Researcher: The target is an Hpt domain-containing protein from Palleronia, and the binder is a 68-residue minibinder.
Target sequence: MTGESDLLNLETVALLQREFAPAVLAELVDLFAVEAAPILAQIDSGHDPSAADFHSLRGAALALGLTGVAAAAQSCEERIAAGRPAQMGRLRGLIDRSVAALCDRIGADQTRKSASVSSSVMSR
Starting binder sequence: MSRRERVRRLVEALVRQRPEAAEEGERMLRRFGGGELTPEEEAAIRREIAASPHPVAWDALFSFWKSQ

Structure prediction before any mutation:
């Protein structure tokens, strides 16, 4: 892994954070998790998702700036369309790390905004 | 709850968060519609999103709306 820029399009994420309050953006990430859940279940069961499933995952990932996930989903889609195994070993890790990275950024934004309102919270 | 209902709620939350976007948000909800989109309708919506002041947010919301 070469770093966060390989996981996230930070310009896209920053724009999303400007447009959505942290709680609202967290709901959008949850919607992505719902889109990804069937694919992850198939990975855990040793089954390949369809090319259409990977296509949908790529679109959802691009929309949230999840660059690494989108690239991996495209690769999986192309392999399945060619009659080859998807090679999903890296996809699950990319999804988990990318969602965690995005959630961390949302949490930091939420904490910063809450701290500016709640000046009396001194012990943590 | 359906994906489109979740997206609709997120658009409404965005509008509440950003009252200056209220007219644009109401227009986008109507443009997303309740039915299937033809390729021509999708292209028109994508052009409106690209021309809007907040293309990244609307592109994300529309992408989840369309994926159903």
């Amino acid at each position: 892994m070469t770093g966060e820029s390989d996981l996230l399009n930070l310009e896209t994420v920053a724009l999303l954070q400007r447009e959505f309050a942290p709680a609202v953006l967290a709901e959008l990430v949850d919607l992505f998790a719902v889109e990804a859940a069937p694919i992850l279940a198939q990975i855990d069961s040793g089954h390949d998702p369809s090319a259409a499933d990977f296509h949908s995952l790529r679109g959802a990932a691009l929309a949230l700036g999840l660059t690494g996930v989108a690239a991996a989903a495209q690769s999986c889609e192309e392999r399945i369309a060619a009659g080859r195994p998807a090679q999903m070993g890296r996809l699950r890790g990319l999804i988990d790390r990318s969602v965690a990275a995005l959630c961390d950024r949302i949490g930091a934004d939420q904490t910063r905004k809450s701290a500016s309102v709640s000046s009396s919270v001194m012990s943590r | 709850m359906s994906r489109r209902e979740r997206v609709r709620r997120l658009v409404e939350a965005l509008v509440r968060q950003r009252p200056e976007a209220a007219e644009e948000g109401e227009r986008m909800l109507r443009r997303f519609g309740g039915g299937e989109l033809t390729p021509e309708e999708e292209a028109a919506i994508r052009r409106e999103i690209a021309a809007s002041p907040h293309p990244v947010a609307w592109d994300a919301l529309f992408s989840f709306w369309k994926s159903q």
The structures and binding outcomes we discuss all come from a structure prediction model, not from measurements. First variant: does p.Ala57Leu improve complementarity at the interface with the target?

Modeller: No, binding is predicted to worsen by a large margin, so the starting design remains the best design so far. Ala57 sits on the binder's fourth helix, against the target's Glu19 and Phe20. The model cannot place the leucine variant with confidence, so its new contacts are unknown. A likely reason is size: leucine needs more room than alanine at a close contact.

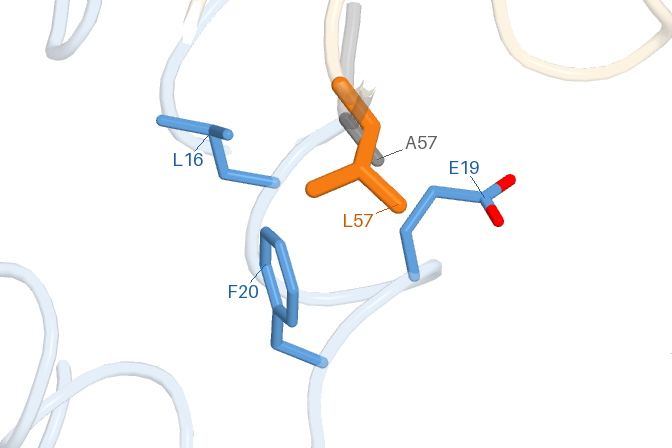
Close-up of p.Ala57Leu laid onto the earlier design's pose, with the old side chain gray, the new one orange, and the target's Leu16, Glu19 and Phe20 blue. These views use one predicted model apiece and draw its polar contacts as dashes; the text follows the consensus of the predictions, so the two can differ.

Researcher: Could p.Gln17Phe give the binder a tighter hold on the target?

Modeller: No, the model expects a much looser hold, and the mutation is not kept. Gln17, on the first helix, uses its side chain to hydrogen-bond to the backbone of target residues Glu19 and Ala21, and it also rests against Phe20 and Ala21. Phenylalanine cannot make those side-chain hydrogen bonds, which may explain the loss. The predicted pose is too uncertain to show what replaces them.

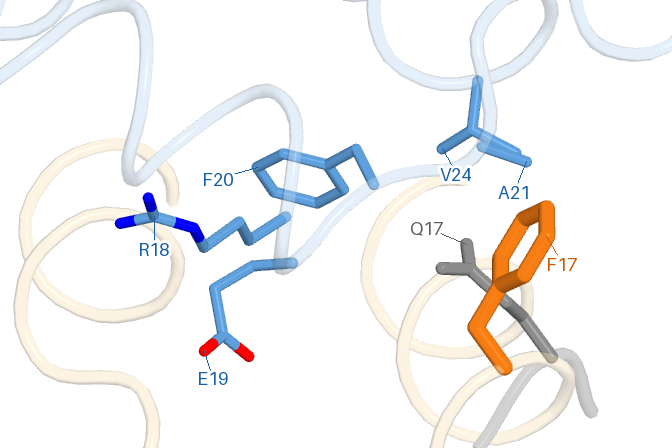
Close-up of p.Gln17Phe laid onto the earlier design's pose, with the target's Arg18, Glu19, Phe20, Ala21 and Val24.

Researcher: Is the variant carrying p.Leu10Met and p.Leu61Tyr a stronger or weaker binder than the best design so far?

Modeller: Weaker, and by a wide margin in the predictions, so neither mutation is carried forward. Leu10, on helix 1, contacts the target's Glu27 and Leu28; Leu61, on helix 4, contacts its Phe20. No reliable arrangement emerges for the new side chains. Both mutations alter the shape of a nonpolar contact, which may matter, but the pair cannot say which does the damage.

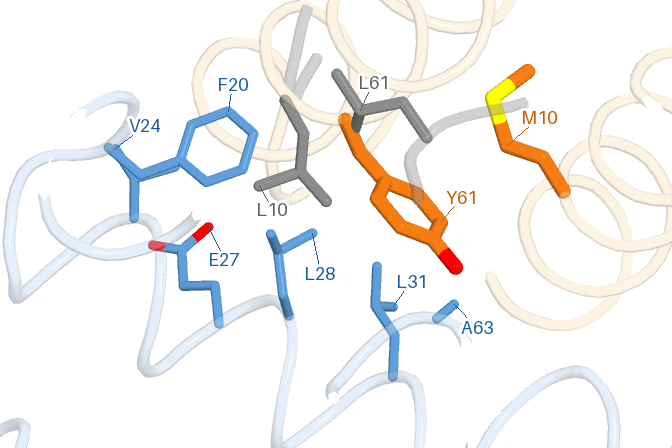
Close-up of p.Leu61Tyr and p.Leu10Met, with the target's Phe20, Val24, Glu27, Leu28, Leu31 and Ala63.

Researcher: How would binding to the target shift if the binder took on p.Arg3Gly and p.Gln17Trp?

Modeller: It would likely weaken, with a large predicted drop, and the starting design still leads. Arg3, near the start of helix 1, forms a salt bridge with the target's Glu35. Glycine has no side chain to do that, and tryptophan at 17 cannot reproduce glutamine's two hydrogen bonds to the target backbone. Those losses are a plausible cause, though their shares are unknown and the new pose is unreliable.

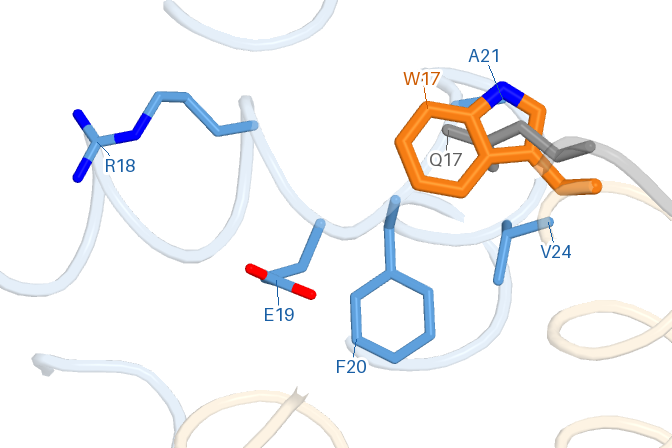
Close-up of p.Gln17Trp, with the target's Arg18, Glu19, Phe20, Ala21 and Val24.

Researcher: Would p.Leu14Phe together with p.Ala60Gln help or hurt the interaction with the target?

Modeller: Hurt, according to the model, though less severely than the previous variants. Both mutations are dropped. On helix 1, Phe14 keeps leucine's contact with the target's Phe20. On helix 4, Ala60 makes only slight contact, whereas Gln60 reaches target residues Leu16 and Ala63 and hydrogen-bonds to the backbone of Ala63. Leu10 also gains contact with Val24, while Gln17 loses its packing against Ala21. These contacts do not explain the poorer result.

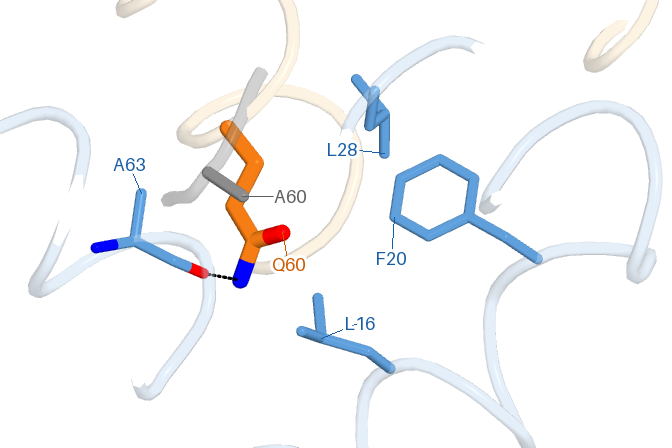
Close-up of p.Ala60Gln, with the target's Leu16, Phe20, Leu28 and Ala63.

Researcher: Does the variant with p.Arg3Lys, p.Gln17Val, p.Arg18Tyr and p.Val56Ile lose affinity for the target?

Modeller: Yes, a large loss of affinity is predicted, and the best design so far stands. Lys3 keeps the positive charge facing the target's Glu35, but Val17 gives up glutamine's side-chain hydrogen bonds, a possible contributor. Arg18, in the loop after helix 1, has only marginal contact beforehand. Val56, on helix 4, lies against the target's Leu15 and Leu16. With four changes and no dependable pose, none can be singled out.

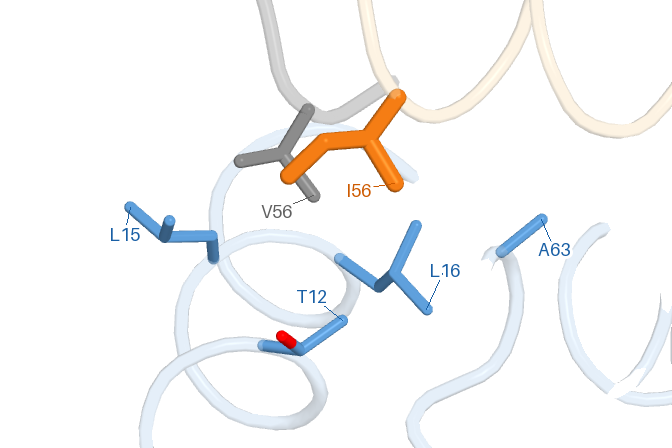
Close-up of p.Val56Ile, with the target's Thr12, Leu15, Leu16 and Ala63.

Researcher: Does p.Phe64Leu improve complementarity at the interface with the target?

Modeller: Yes, binding is predicted to improve, and Leu64 is carried forward. Phe64, on helix 4, touches the target's Leu28, Leu31, Phe32, Ala60 and Leu64. The binder's new leucine keeps the first three and gives up the last two. Its smaller, still nonpolar side chain probably suits this site better, even with fewer contacts. Elsewhere, the binder's His54 gains a hydrogen bond to the target's Glu19.

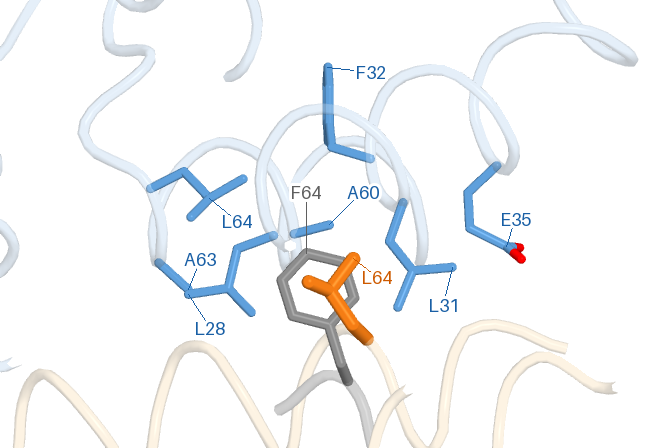
Close-up of p.Phe64Leu, with the target's Leu28, Leu31, Phe32, Glu35, Ala60, Ala63 and Leu64.

Researcher: Could p.Leu14Tyr and p.Ser63Gln, added to that design, give the binder a tighter hold on the target?

Modeller: Yes, a tighter hold is predicted, and both mutations are carried forward. Leu14 touches only the target's Phe20. Tyr14 keeps that contact and adds packing and a hydrogen bond with Glu19. On helix 4, Ser63 has marginal contact, while Gln63 lies against the target's Gly59 and Ala63. Tyrosine's mix of aromatic ring and polar hydroxyl suits a Phe-Glu pair, but the two mutations are not separated. Ala13 loses its contact with Val24.

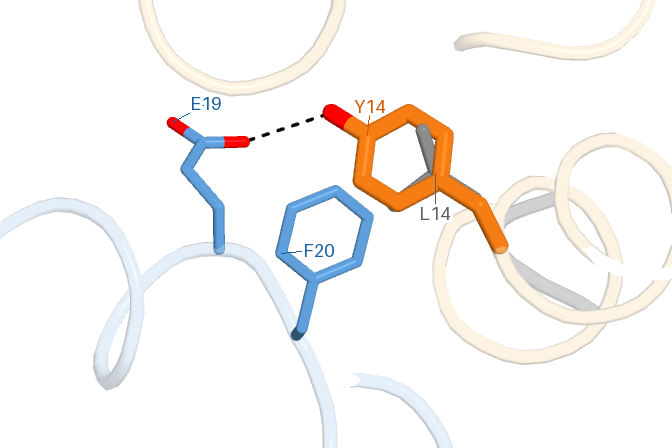
Close-up of p.Leu14Tyr, with the target's Glu19 and Phe20.

Researcher: Is the variant with p.Arg6Ala, p.Tyr14Arg, p.Gln17His and p.Leu64Phe a stronger or weaker binder than the best design so far?

Modeller: Weaker, with a large predicted deficit, so all four are left out. Arg6, on helix 1, forms salt bridges with the target's Glu27 and Asp30, which alanine cannot. That lost charge pairing is a reasonable suspect. The variant also removes Tyr14 and restores Phe64, however, and its pose is too uncertain to divide the blame.

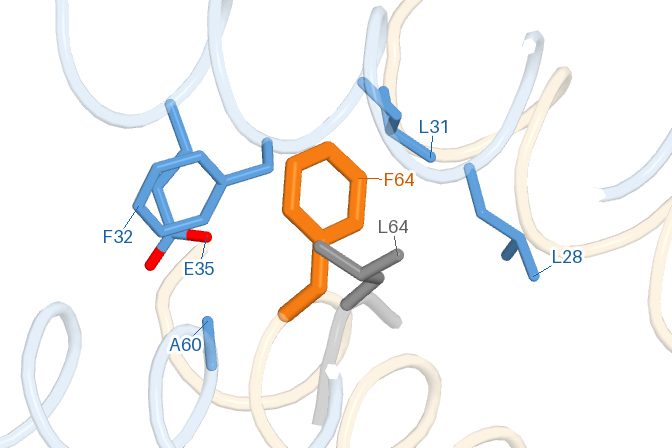
Close-up of p.Leu64Phe laid onto the earlier design's pose, with the target's Leu28, Leu31, Phe32, Glu35 and Ala60.

Researcher: How would binding to the target shift if the binder took on p.Gln17Thr, p.Val56Glu, p.Asp59Gly and p.Gln63Lys?

Modeller: It would probably weaken considerably, and the best design so far does not change. Val56 meets two target leucines, Leu15 and Leu16, so a charged glutamate there is a poor chemical match and may contribute. Gln17 now touches only Ala21, Asp59 has slight contact with Ala63, and Gln63 rests on Gly59 and Ala63. The model gives no trustworthy new contacts for any of the four.

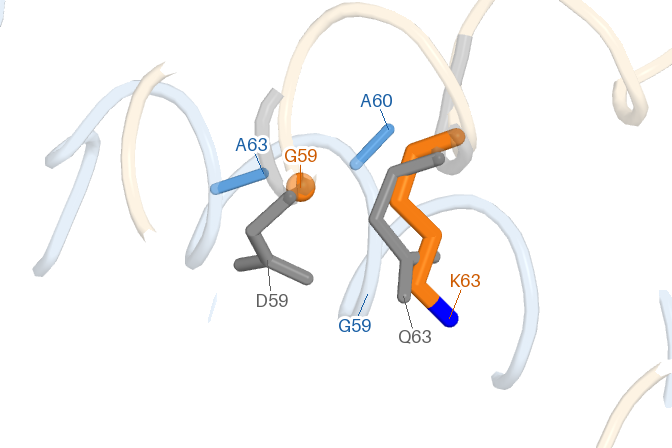
Close-up of p.Gln63Lys and p.Asp59Gly, with the target's Gly59, Ala60 and Ala63.

Researcher: Would p.Arg3Tyr, p.Val7Tyr, p.Ala60Leu and p.Leu61Trp help or hurt the interaction with the target?

Modeller: Hurt, and badly, in the model's estimate; none is retained. Before the change, Arg3 contacts the target's Leu31 and Glu35, Val7 grazes Leu31, Ala60 sits lightly near Leu16, Ala63 and Leu64, and Leu61 meets Phe20. Val7, Ala60 and Leu61 all become larger, so crowding is a plausible explanation. The uncertain pose neither confirms it nor identifies a main culprit.

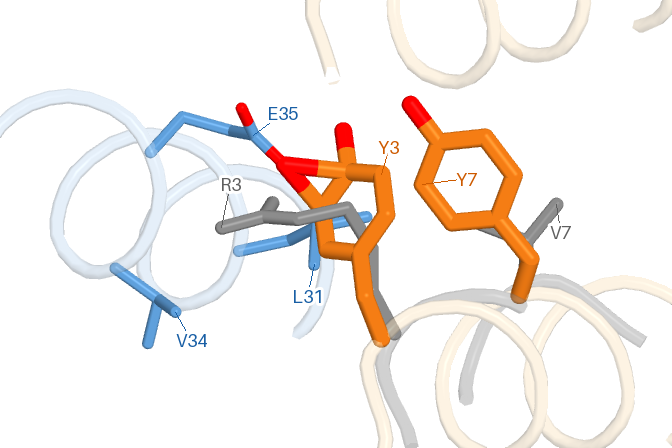
Close-up of p.Arg3Tyr and p.Val7Tyr, with the target's Leu31, Val34 and Glu35.

Researcher: Does the variant with p.Val56Phe and p.Ser67Tyr lose affinity for the target?

Modeller: Yes, much affinity is predicted to be lost, and both mutations are rejected. Phe56 keeps contact with the target's Leu15 but loses Leu16. In the C-terminal loop, Ser67 hydrogen-bonds to Glu35; Tyr67 instead hydrogen-bonds to that residue's backbone and spreads onto Ser56, Leu57 and Ala60. Meanwhile, Tyr14 and His54 lose packing against Glu19. Perhaps the added aromatic bulk disturbs the wider fit, but the pair leaves its source open.

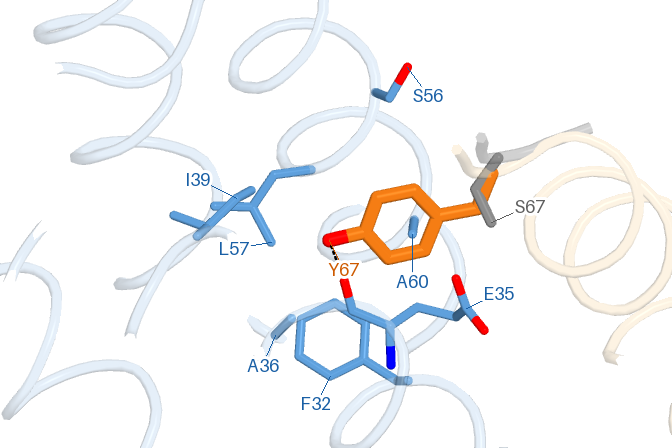
Close-up of p.Ser67Tyr, with the target's Phe32, Glu35, Ala36, Ile39, Ser56, Leu57 and Ala60.

Researcher: Does combining p.Arg3Leu, p.Arg18Tyr, p.Gln63Met and p.Leu64Phe improve complementarity at the interface with the target?

Modeller: No, binding is predicted to worsen greatly, and the best design so far is kept. Leu3 swaps contacts with the target's Leu31 and Glu35 for one with Val34. Tyr18 still touches Glu19 but loses arginine's salt bridge to it. Met63 and Phe64 actually gain contacts, so more contact does not mean better predicted binding here. Losing positive charge beside acidic target residues may contribute, though four mutations are mixed together.

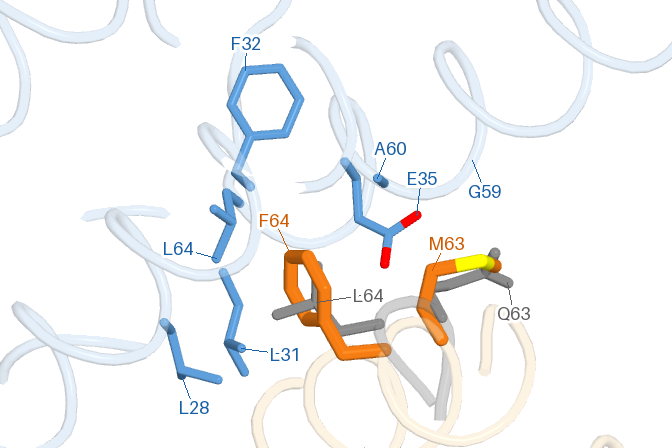
Close-up of p.Leu64Phe and p.Gln63Met, with the target's Leu28, Leu31, Phe32, Glu35, Gly59, Ala60 and Leu64.

Researcher: Could p.Arg3Tyr, p.Ala13Ser, p.Leu61Ile and p.Leu64Trp give the binder a tighter hold on the target?

Modeller: No, a far looser hold is predicted, and nothing is carried over. Leu64 fits against the target's Leu28, Leu31 and Phe32, and tryptophan is much larger, so it may be too big for that site. Leu61 contacts Phe20, Arg3 contacts Leu31 and Glu35, and Ala13 only brushes Val24. Without a confident pose, the four effects stay entangled.

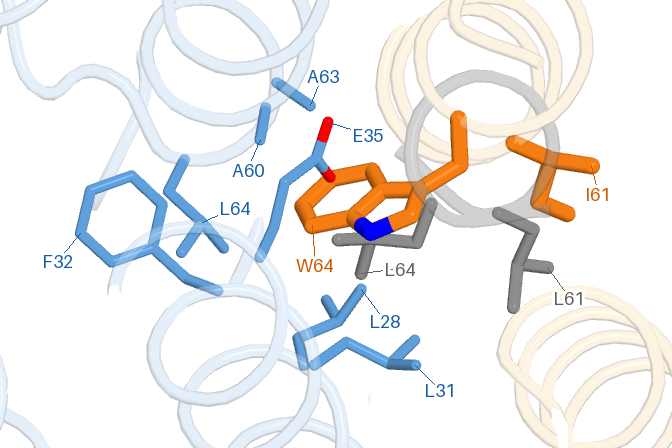
Close-up of p.Leu64Trp and p.Leu61Ile, with the target's Leu28, Leu31, Phe32, Glu35, Ala60, Ala63 and Leu64.

Researcher: Is the variant with p.Pro55Ala and p.Asp59Asn a stronger or weaker binder than the best design so far?

Modeller: Stronger, by the model's ranking, and both mutations are carried forward. The contacts do not explain why. On helix 4, residue 55 has no steady contact with the target before or after, and residue 59 stays at the edge of the target's Ala63. Elsewhere, His54 loses packing against Glu19 and Ser67 loses packing against Glu35. The gain belongs to the pair, not to either mutation alone.

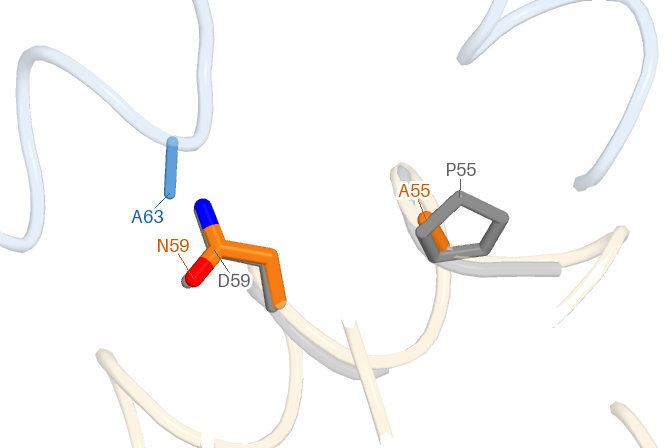
Close-up of p.Asp59Asn and p.Pro55Ala, with the target's Ala63.

Researcher: How would binding to the target shift if the binder took on p.Arg3Ala, p.Asn59Asp, p.Ala60Glu and p.Leu64Phe?

Modeller: It would likely weaken a great deal, so the best design so far keeps its place. Ala3 loses arginine's salt bridge with the target's Glu35. Glu60 sets a charge against Leu16, Phe20 and Ala63, a nonpolar setting that may disfavor it. Phe64 adds contacts with Ala60 and Leu64. Elsewhere, Arg18 loses its salt bridge with Glu19 and Leu10 loses Leu28, while Val56 gains Glu19. The separate contributions remain unknown.

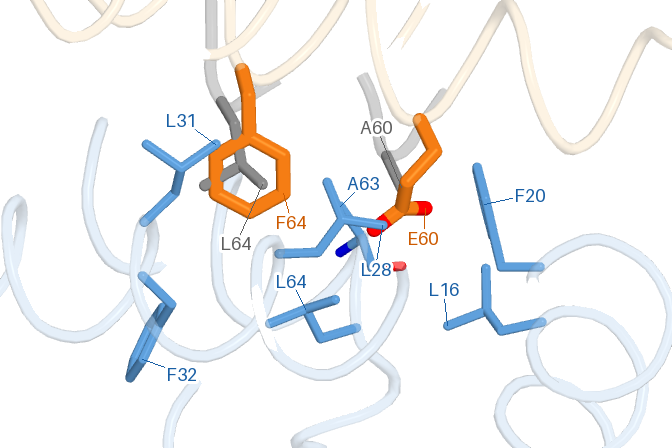
Close-up of p.Leu64Phe and p.Ala60Glu, with the target's Leu16, Phe20, Leu28, Leu31, Phe32, Ala63 and Leu64.

Researcher: Would p.Val11Ile, p.Ala13Glu, p.Phe32Met and p.Gln68Pro help or hurt the interaction with the target?

Modeller: Help, the model predicts, and all four are carried forward. Glu13 packs against the target's Val24, which alanine only grazes, and Pro68, in the C-terminal loop, settles against Ser56. Binder residues 11 and 32 have no steady target contact before or after. Ser67 regains packing on Glu35, while Arg3 loses its salt bridge there. The added contacts may help, but the gain cannot be assigned to one mutation.

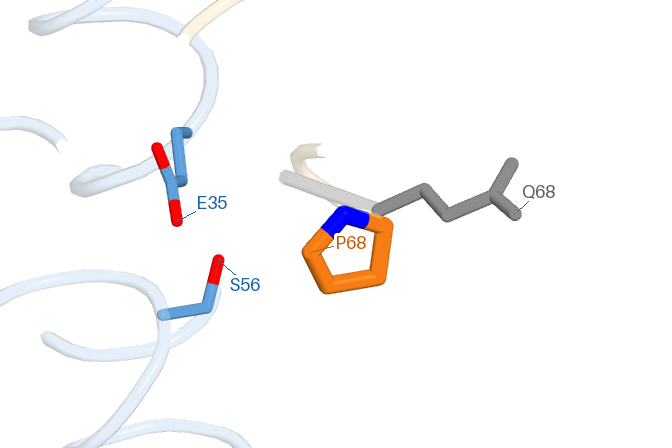
Close-up of p.Gln68Pro, with the target's Glu35 and Ser56.

Researcher: Which design is the overall best, and how does it compare with the start?

Modeller: It is this last variant, predicted to bind far better than the starting design, with a confidently modelled interface.
Final binder sequence: MSRRERVRRLIEEYVRQRPEAAEEGERMLRRMGGGELTPEEEAAIRREIAASPHAVAWNALFQLWKSP

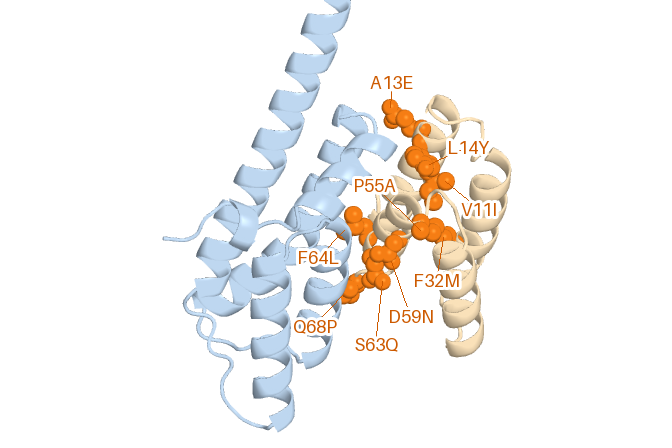
The whole final complex, with the target pale blue, the binder pale orange, and the side chains that differ from the start shown as orange spheres.

Researcher: What does this target want from a binder?

Modeller: The predictions favor a nonpolar core with charged and polar contacts around it. Leucine at binder position 64 is the clearest lesson: it beats phenylalanine in a direct swap, and every later variant with phenylalanine or tryptophan there does worse, though always alongside other mutations. Nonpolar side chains also suit position 10, against the target's Leu28, position 56, against Leu15 and Leu16, and position 61, against Phe20.

Position 57 favors a small alanine; leucine alone is predicted to be very costly. Alanine at 60 also looks safest, since glutamine, leucine and glutamate all appear in weaker variants, but never alone.

Around the core, arginine at 6 pairs with the target's Glu27 and Asp30, and arginine at 18 pairs with Glu19. Tyrosine at 14 can meet both Phe20 and Glu19, and glutamine at 63 fits beside Gly59 and Ala63, though those two arrive together. Serine at 67 hydrogen-bonds to Glu35.

Avoid phenylalanine at 17, which fails alone; the other replacements tried there fail only in combinations. Be wary of extra bulk at tight sites, of charge facing the target's leucines, and of counting contacts as proof of a better fit.